The target is the YfcL protein from Colwelliaceae: MSNNSNNSNIASNLLTSVADFYQYLDGLFDLDDTDSDTLFAGGYLRGLLSLVATKFGDESQAISSALIEEVNEKITQAKTELSPQDHAIVTNFWLKVQQRFPL

The starting binder is a nanobody, numbered sequentially along its chain: DVQLVESGGGLVQPGGSLRLSCAASGFTFSESLMGWFRQAPGKEREFIGTILVKFDKAWYAVSEKGRFTISRDNSKNTLYLQMNSLRPEDTAVYYCARGGRPFDPDSYDYWGQGTLVTVSS

Predicted structure:
Amino acid sequence: MSNNSNNSNIASNLLTSVADFYQYLDGLFDLDDTDSDTLFAGGYLRGLLSLVATKFGDESQAISSALIEEVNEKITQAKTELSPQDHAIVTNFWLKVQQRFPL
Amino acid sequence: DVQLVESGGGLVQPGGSLRLSCAASGFTFSESLMGWFRQAPGKEREFIGTILVKFDKAWYAVSEKGRFTISRDNSKNTLYLQMNSLRPEDTAVYYCARGGRPFDPDSYDYWGQGTLVTVSS
């Protein structure tokens, strides 16, 4: 896992702020072994989050239930822009990554 | 019909810069995933970077990080590749492509015909 956290957070592997989440998503592209579907989903979510999170604060903000709900809504709306397969890939990645939020 | 037309290639000296363009038509450019690839003689196509046009968010192959920048202009339906600090090993035909997944050229559904960049003294 990323070593960008202080040593005190190694055991939790949690993403607590929007900045932490951005670093995680951007870091997927720095790894040679990240599969192409994960790169697509991570990139899509990274771009989407950059637009959504500004409503709630700067990048240091904690990941909140309100932010998560807004992302959920935008992913649902993306059905009109993404193929069913691409939408499922993004949705499944989003569901998995939420396990790393402390909420 | 979908068309992608690259331009801006040419001869440039080592250390120089060049900006490539990819004019897009026949689809909704502003909602697209777009990529830049290159192919040197005798080599497989190599991924350079990708952009989610809607979000103006780009990602790059690790080897190209810091030298190349992808950008776009939705009003002109045009994708750009700014290349700096060029080296002889950057000599290749450069392609833009629509769709697909980062790093996987077979996943892209439309390709331009390419523009040749030669880096030589």
């Amino acid at each position: 896992m990323s070593n960008n956290s202080n040593n005190s957070n190694i055991a939790s592997n949690l993403l607590t702020s929007v900045a932490d989440f951005y670093q995680y998503l951007d870091g997927l592209f720095d790894l040679d072994d990240t599969d192409s579907d994960t790169l697509f989903a991570g990139g899509y979510l990274r771009g989407l989050l950059s637009l959504v999170a500004t409503k709630f604060g700067d990048e240091s903000q904690a990941i909140s239930s309100a932010l998560i709900e807004e992302v959920n809504e935008k992913i649902t709306q993306a059905k009109t822009e993404l193929s069913p397969q691409d939408h499922a890939i993004v949705t499944n990645f989003w569901l998995k990554v939420q396990q790393r939020f402390p909420l | 019909d979908v068309q992608l037309v690259e331009s801006g290639g040419g001869l440039v000296q080592p250390g120089g810069s060049l900006r490539l363009s990819c004019a897009a038509s026949g689809f909704t450019f502003s909602e697209s995933l777009m990529g830049w690839f290159r192919q040197a003689p005798g080599k497989e196509r190599e991924f350079i970077g990708t952009i989610l046009v809607k979000f103006d968010k780009a990602w790059y192959a690790v080897s190209e990080k810091g030298r190349f920048t992808i950008s776009r202009d939705n009003s002109k339906n045009t994708l750009y590749l700014q290349m700096n600090s060029l080296r002889p090993e950057d000599t290749a035909v450069y392609y833009c492509a629509r769709g697909g997944r980062p790093f996987d050229p077979d996943s892209y559904d439309y390709w331009g015909q390419g523009t040749l960049v030669t880096v030589s003294s």

Every structure and every change in binding described here is computed, not measured.

Problem: True or false: compared with the starting design, L52D with R101K changes predicted binding very little.

Solution: False; predicted binding deteriorates sharply, so the start remains the current lead. There, binder Leu52 in CDR2 rests against target Tyr44, while binder Arg101 in CDR3 touches target Ser36 and Phe40 and forms salt bridges with Asp37 and Asp86. The mutant cannot be placed reliably, although lysine keeps the positive charge.

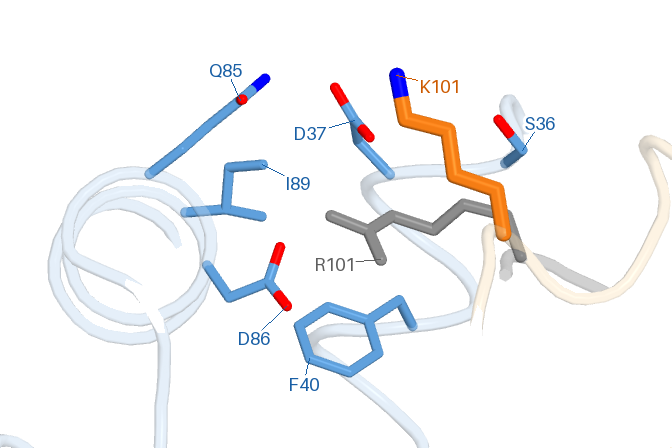
R101K overlaid on the earlier pose, with the old side chain gray, the new one orange, and target residues including Asp37 and Asp86 blue. These views use one predicted model apiece and draw its polar contacts as dashes; the text follows the consensus of the predictions, so the two can differ.

Problem: Is predicted binding preserved in the F103E, S107R mutant?

Solution: Preserved and improved in the model, making this the current lead. In CDR3, Glu103 touches target Leu39 as phenylalanine did. Binder Ser107 had no steady partner, whereas arginine pairs with target Asp37. That salt bridge may explain the gain, but neither mutation is tested alone.

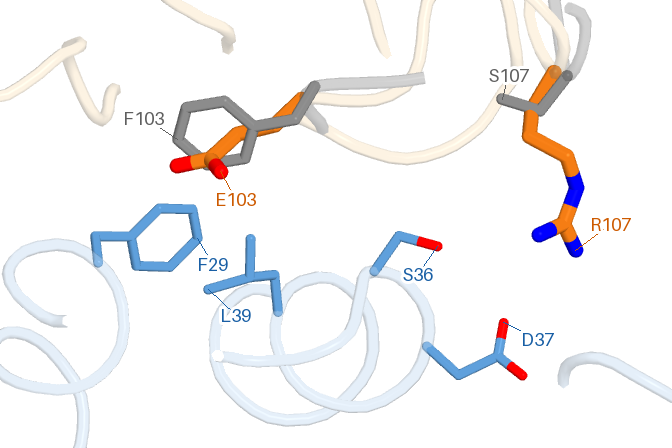
F103E and S107R near target Asp37 and Leu39.

Problem: Is it correct to say that the L52V, P102L mutant outperforms the current lead in predicted binding?

Solution: Incorrect; it is predicted to underperform badly and is dropped. The lead's Leu52 meets target Gly43 and Tyr44, and its CDR3 Pro102 lies against target Phe29, Leu39 and Phe40. Both replacements are hydrophobic, yet no dependable complex emerges.

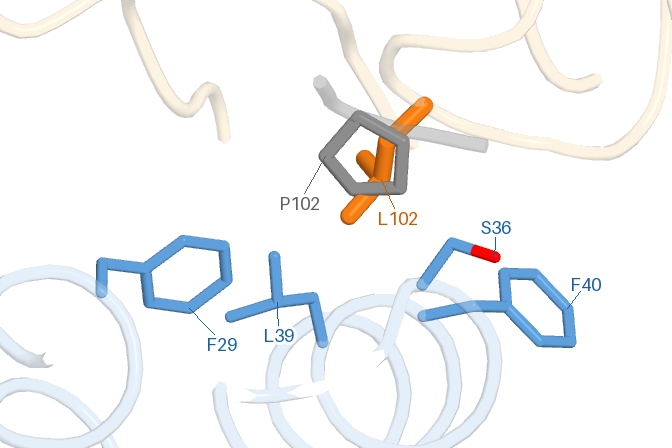
P102L near target Phe29, Leu39 and Phe40.

Problem: Is F55M with E103T expected to increase affinity for the target?

Solution: No; a decrease is expected, and the lead stays. Binder Phe55 in CDR2 covers target Tyr44, Gly47, Leu48 and Leu51; methionine loses Tyr44. Binder Thr103 still touches target Leu39, and binder Thr50 gains target Phe29. The missing contact between aromatic rings is a plausible cause.

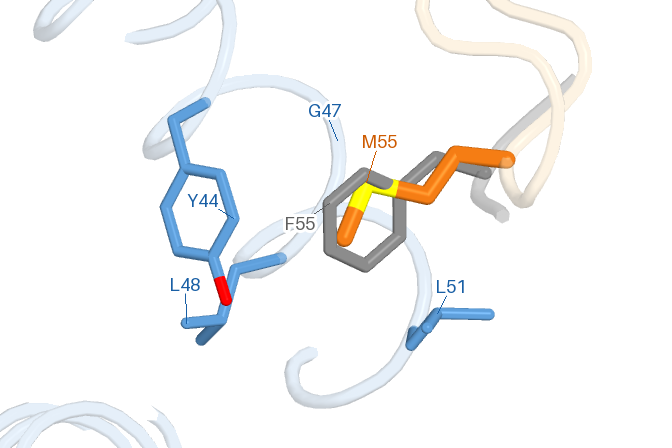
F55M near target Tyr44, Gly47, Leu48 and Leu51.

Problem: True or false: K57N with D104E changes the current lead's predicted binding very little.

Solution: False; predicted binding deteriorates, and neither is kept. Binder Lys57 in CDR2 pairs with target Asp26, despite lying against the like-charged Arg46. Neutral asparagine loses that bridge and only grazes the surface. In CDR3, Glu104 hydrogen-bonds to target Ser36, which aspartate hardly reached, but binder Trp59 and Glu103 lose target Arg46 and Leu39, respectively. The losses seem to outweigh the gain.

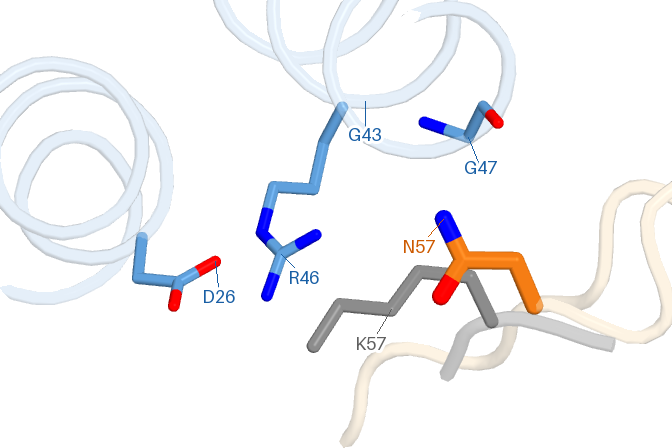
K57N near target Asp26 and Arg46.

Problem: Is predicted binding preserved in the L52I, F55K mutant?

Solution: No, it is greatly reduced in the model, and the lead stands. The mutant has no trustworthy pose. Lysine may be ill suited to the nonpolar patch around target Leu48 and Leu51, while isoleucine moves a side-chain branch beside target Gly43 and Tyr44.

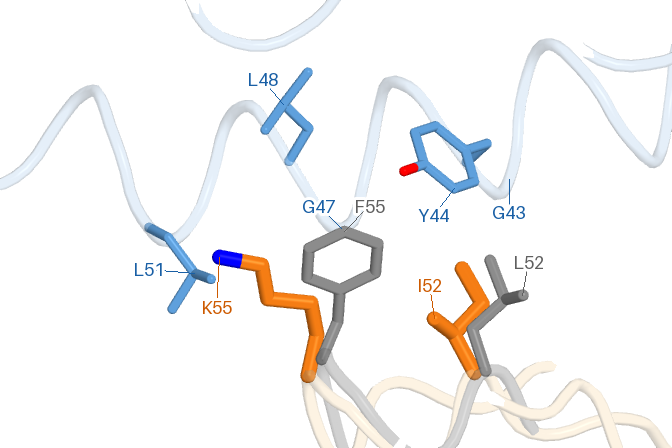
F55K and L52I overlaid on the earlier pose, near target Tyr44, Leu48 and Leu51.

Problem: Is it correct that the F55R, P102G mutant is predicted to outperform the current lead?

Solution: Incorrect; its predicted binding is far worse, and it is set aside. Arginine brings charge to the patch at target Leu48, and flexible glycine removes the ring that touched target Phe29, Leu39 and Phe40. Without a reliable structure, either could be responsible.

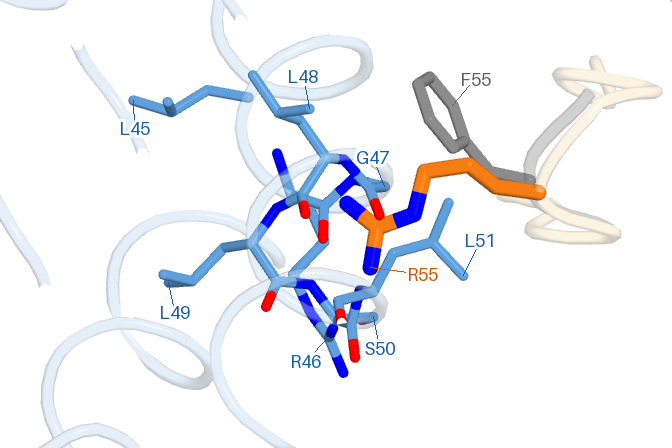
F55R overlaid on the earlier pose, near target Gly47, Leu48 and Leu51.

Problem: Is L52A with F55R expected to increase affinity?

Solution: No; a large decrease is expected, leaving the lead unchanged. Both original binder residues touch target Tyr44. Shrinking one and charging the other probably strips hydrophobic cover from that helix, though the mutant's placement is too uncertain to show it.

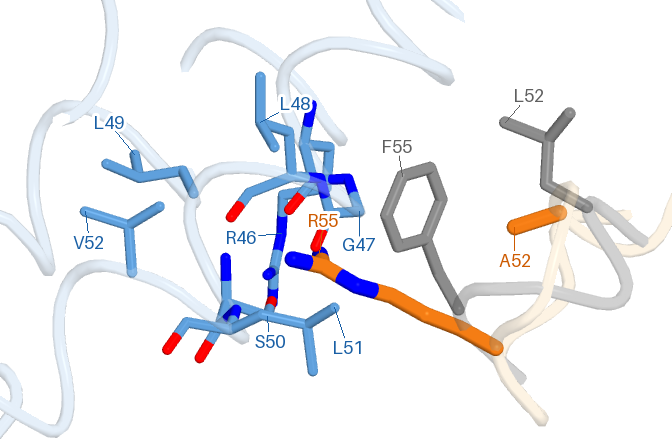
F55R and L52A overlaid on the earlier pose, near target Gly47, Leu48 and Leu51.

Problem: True or false: W59T with R101E makes little difference to predicted binding.

Solution: False; predicted binding falls steeply, and both are discarded. Binder Trp59 in CDR2 hydrogen-bonds to target Asp26 and lies against Phe29, Gly43 and Arg46. No clear pose emerges for the mutant, but threonine offers much less surface, and glutamate would presumably repel target Asp37 and Asp86.

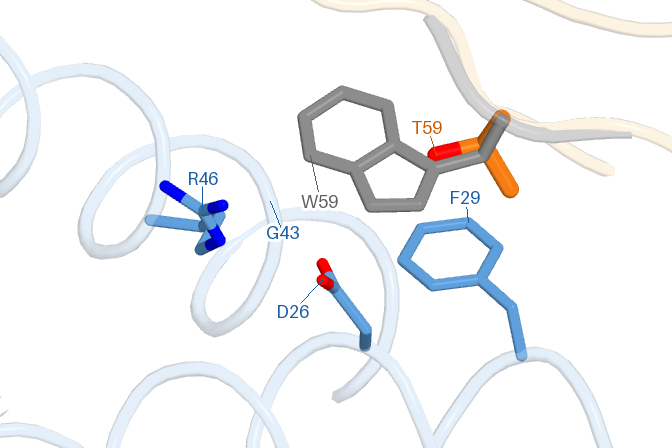
W59T overlaid on the earlier pose, near target Asp26, Phe29 and Arg46.

Problem: Is predicted binding preserved in the F55Y, R101Q mutant?

Solution: No, predicted binding is much weaker, with no convincing complex, so the lead holds. Tyrosine adds a polar hydroxyl to the ring that meets target Leu48 and Leu51. Glutamine can hydrogen-bond but cannot replace arginine's two salt bridges. Either might be costly.

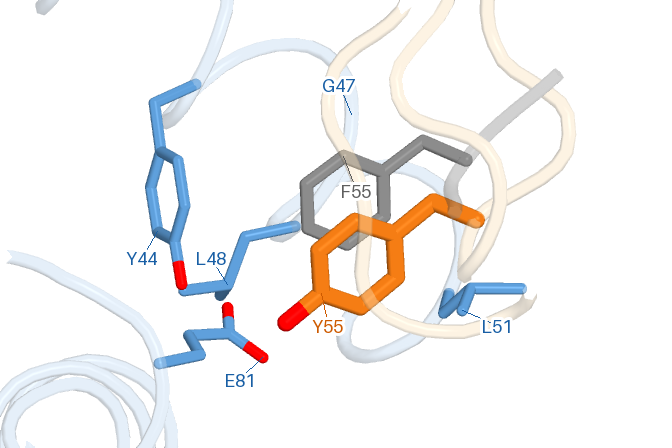
F55Y near target Tyr44, Leu48, Leu51 and Glu81.

Problem: Is it correct to say that the E31D, P102W mutant outperforms the current lead in predicted binding?

Solution: Correct; it is predicted to do so by a wide margin and becomes the current lead. In CDR1, Asp31 stays near the like-charged target Glu81 and now touches it. Binder Trp102 gives up proline's hydrophobic contacts and merely brushes target Ser36 and Asp37.

The pose also shifts. Binder Leu52, Lys54 and Lys57 gain target Phe40, Tyr44 and Phe29, respectively. Lys57 escapes the positive charge of target Arg46, while binder Trp59 loses target Gly43 and Arg46. The mutated residues' own contacts do not explain the gain, which may come from this repositioning.

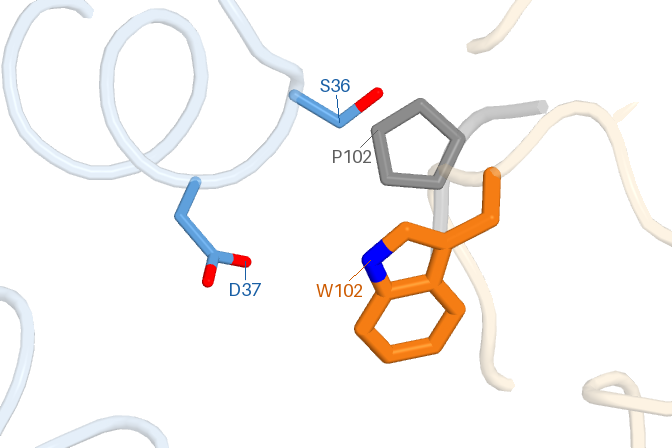
P102W near target Ser36 and Asp37, with the old binder overlaid on the new pose.

Problem: Is K54M with W59L expected to increase affinity?

Solution: No; a large decrease is expected, and neither is retained. The lead's CDR2 Lys54 touches target Tyr44 and pairs with Glu81, while its Trp59 now covers target Phe29, Leu39 and Phe40. Losing the charge and the broad ring may be why no reliable pose appears.

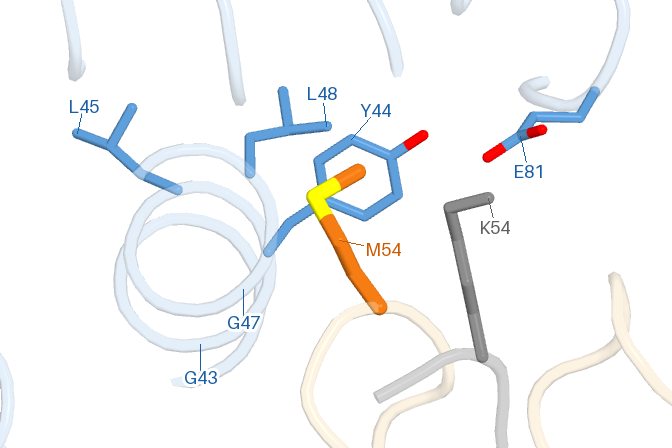
K54M overlaid on the earlier pose, near target Tyr44 and Glu81.

Problem: True or false: compared with the current lead, L33I with R101N changes predicted binding very little.

Solution: False; predicted binding deteriorates greatly, and the lead stays. In CDR1, Ile33 keeps leucine's contact with target Phe40. Binder Asn101 hydrogen-bonds to target Ser36 and Asp37 but loses Phe40 and both salt bridges. Binder Arg107 regains a bridge to target Asp37, yet binder Lys54 loses target Tyr44, and framework Val62 and Lys65 lose target Asp32. Hydrogen bonds appear a poor substitute for arginine's reach and charge.

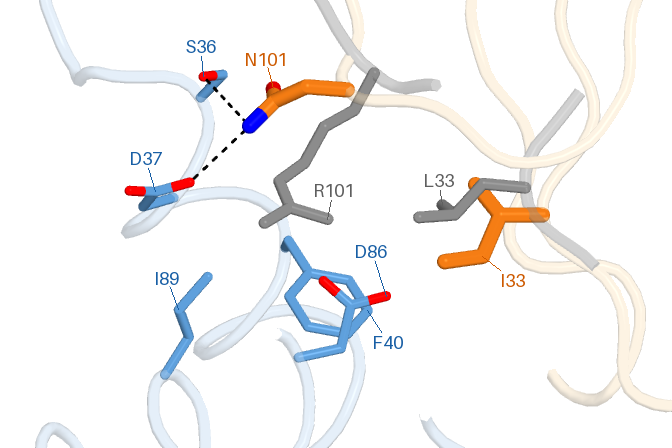
R101N and L33I near target Ser36, Asp37, Phe40 and Asp86.

Problem: Is predicted binding preserved in the L33Y, R101D mutant?

Solution: No, it is severely reduced in the model, and the mutant is dropped. Its pose is uncertain, but tyrosine may crowd target Phe40 where leucine fitted, and aspartate would face the like charges of target Asp37 and Asp86.

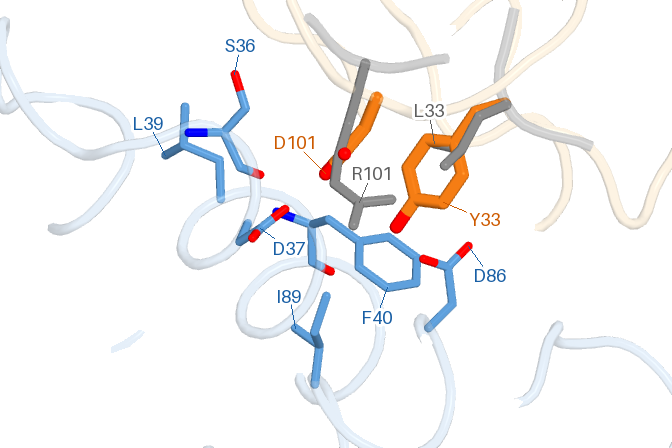
R101D and L33Y overlaid on the earlier pose, near target Asp37, Phe40 and Asp86.

Problem: Is it correct that the K57M, W59Y mutant is predicted to outperform the current lead?

Solution: Incorrect; its predicted binding falls far short, so the lead remains. Binder Lys57 and Trp59 both touch target Phe29. Tyrosine may be too small to span target Leu39 and Phe40 as well, but no dependable structure settles this.

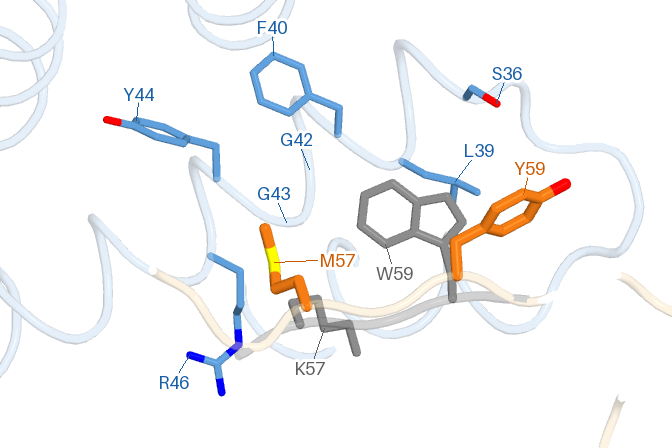
W59Y and K57M overlaid on the earlier pose, near target Leu39, Phe40 and Gly43.

Problem: Is L52F with W59M expected to increase affinity?

Solution: No; a steep decrease is expected, and neither carries forward. Binder Phe52 keeps leucine's partners, while Met59 holds target Phe29 but trades Leu39 and Phe40 for Gly43. The pose shifts, moving binder Lys57 off target Phe29 and back near Arg46, and parting binder Lys54 from target Tyr44. Poorer packing and renewed repulsion may both contribute.

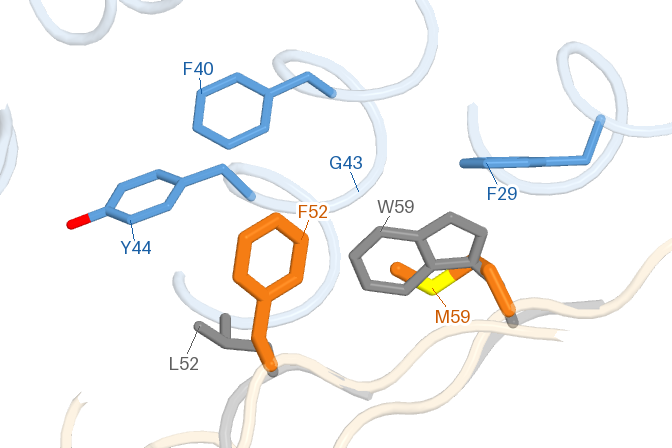
W59M and L52F near target Phe29, Phe40 and Tyr44, with the old binder overlaid on the new pose.

Problem: True or false: L52F with F55L changes predicted binding very little.

Solution: False; predicted binding is far worse, and the lead is kept. Swapping these residues, which together cover target Phe40, Gly43, Tyr44, Gly47, Leu48 and Leu51, leaves no credible pose. Composition is unchanged, suggesting that shape at each position matters.

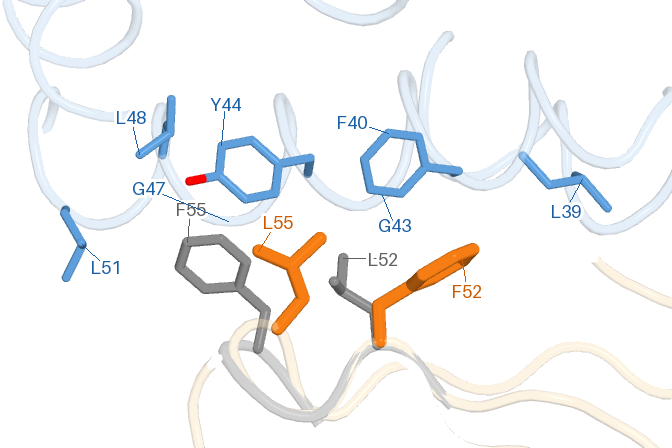
F55L and L52F overlaid on the earlier pose, near target Phe40, Tyr44, Leu48 and Leu51.

The best design overall, predicted to bind far better than the start, carries E31D, P102W, F103E and S107R: DVQLVESGGGLVQPGGSLRLSCAASGFTFSDSLMGWFRQAPGKEREFIGTILVKFDKAWYAVSEKGRFTISRDNSKNTLYLQMNSLRPEDTAVYYCARGGRWEDPDRYDYWGQGTLVTVSS

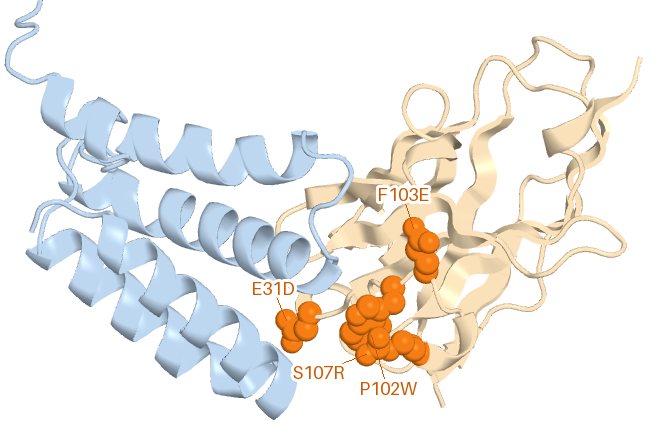
The whole final complex, with the target pale blue, the binder pale orange and side chains that differ from the start as orange spheres.

The predictions favor a binder that lays well-fitted hydrophobic side chains on the target's helical surface. On the binder, that means Leu33 against target Phe40, Leu52 against Phe40, Gly43 and Tyr44, Phe55 over Tyr44, Gly47, Leu48 and Leu51, and Trp59 across Phe29, Leu39 and Phe40. They also favor positive charges facing the target's acids: binder Arg101 with Asp37 and Asp86, Lys54 with Glu81, and Lys65 with Asp32. Binder Asp31 and Trp102 are favored as a pair, perhaps for how they seat the rest.

The predictions disfavor mutants that replace binder Arg101, shrink Trp59, reshape Leu52, or give position 55 a polar, charged or nonaromatic side chain. Because the mutations come in pairs, these preferences for single positions remain inferences.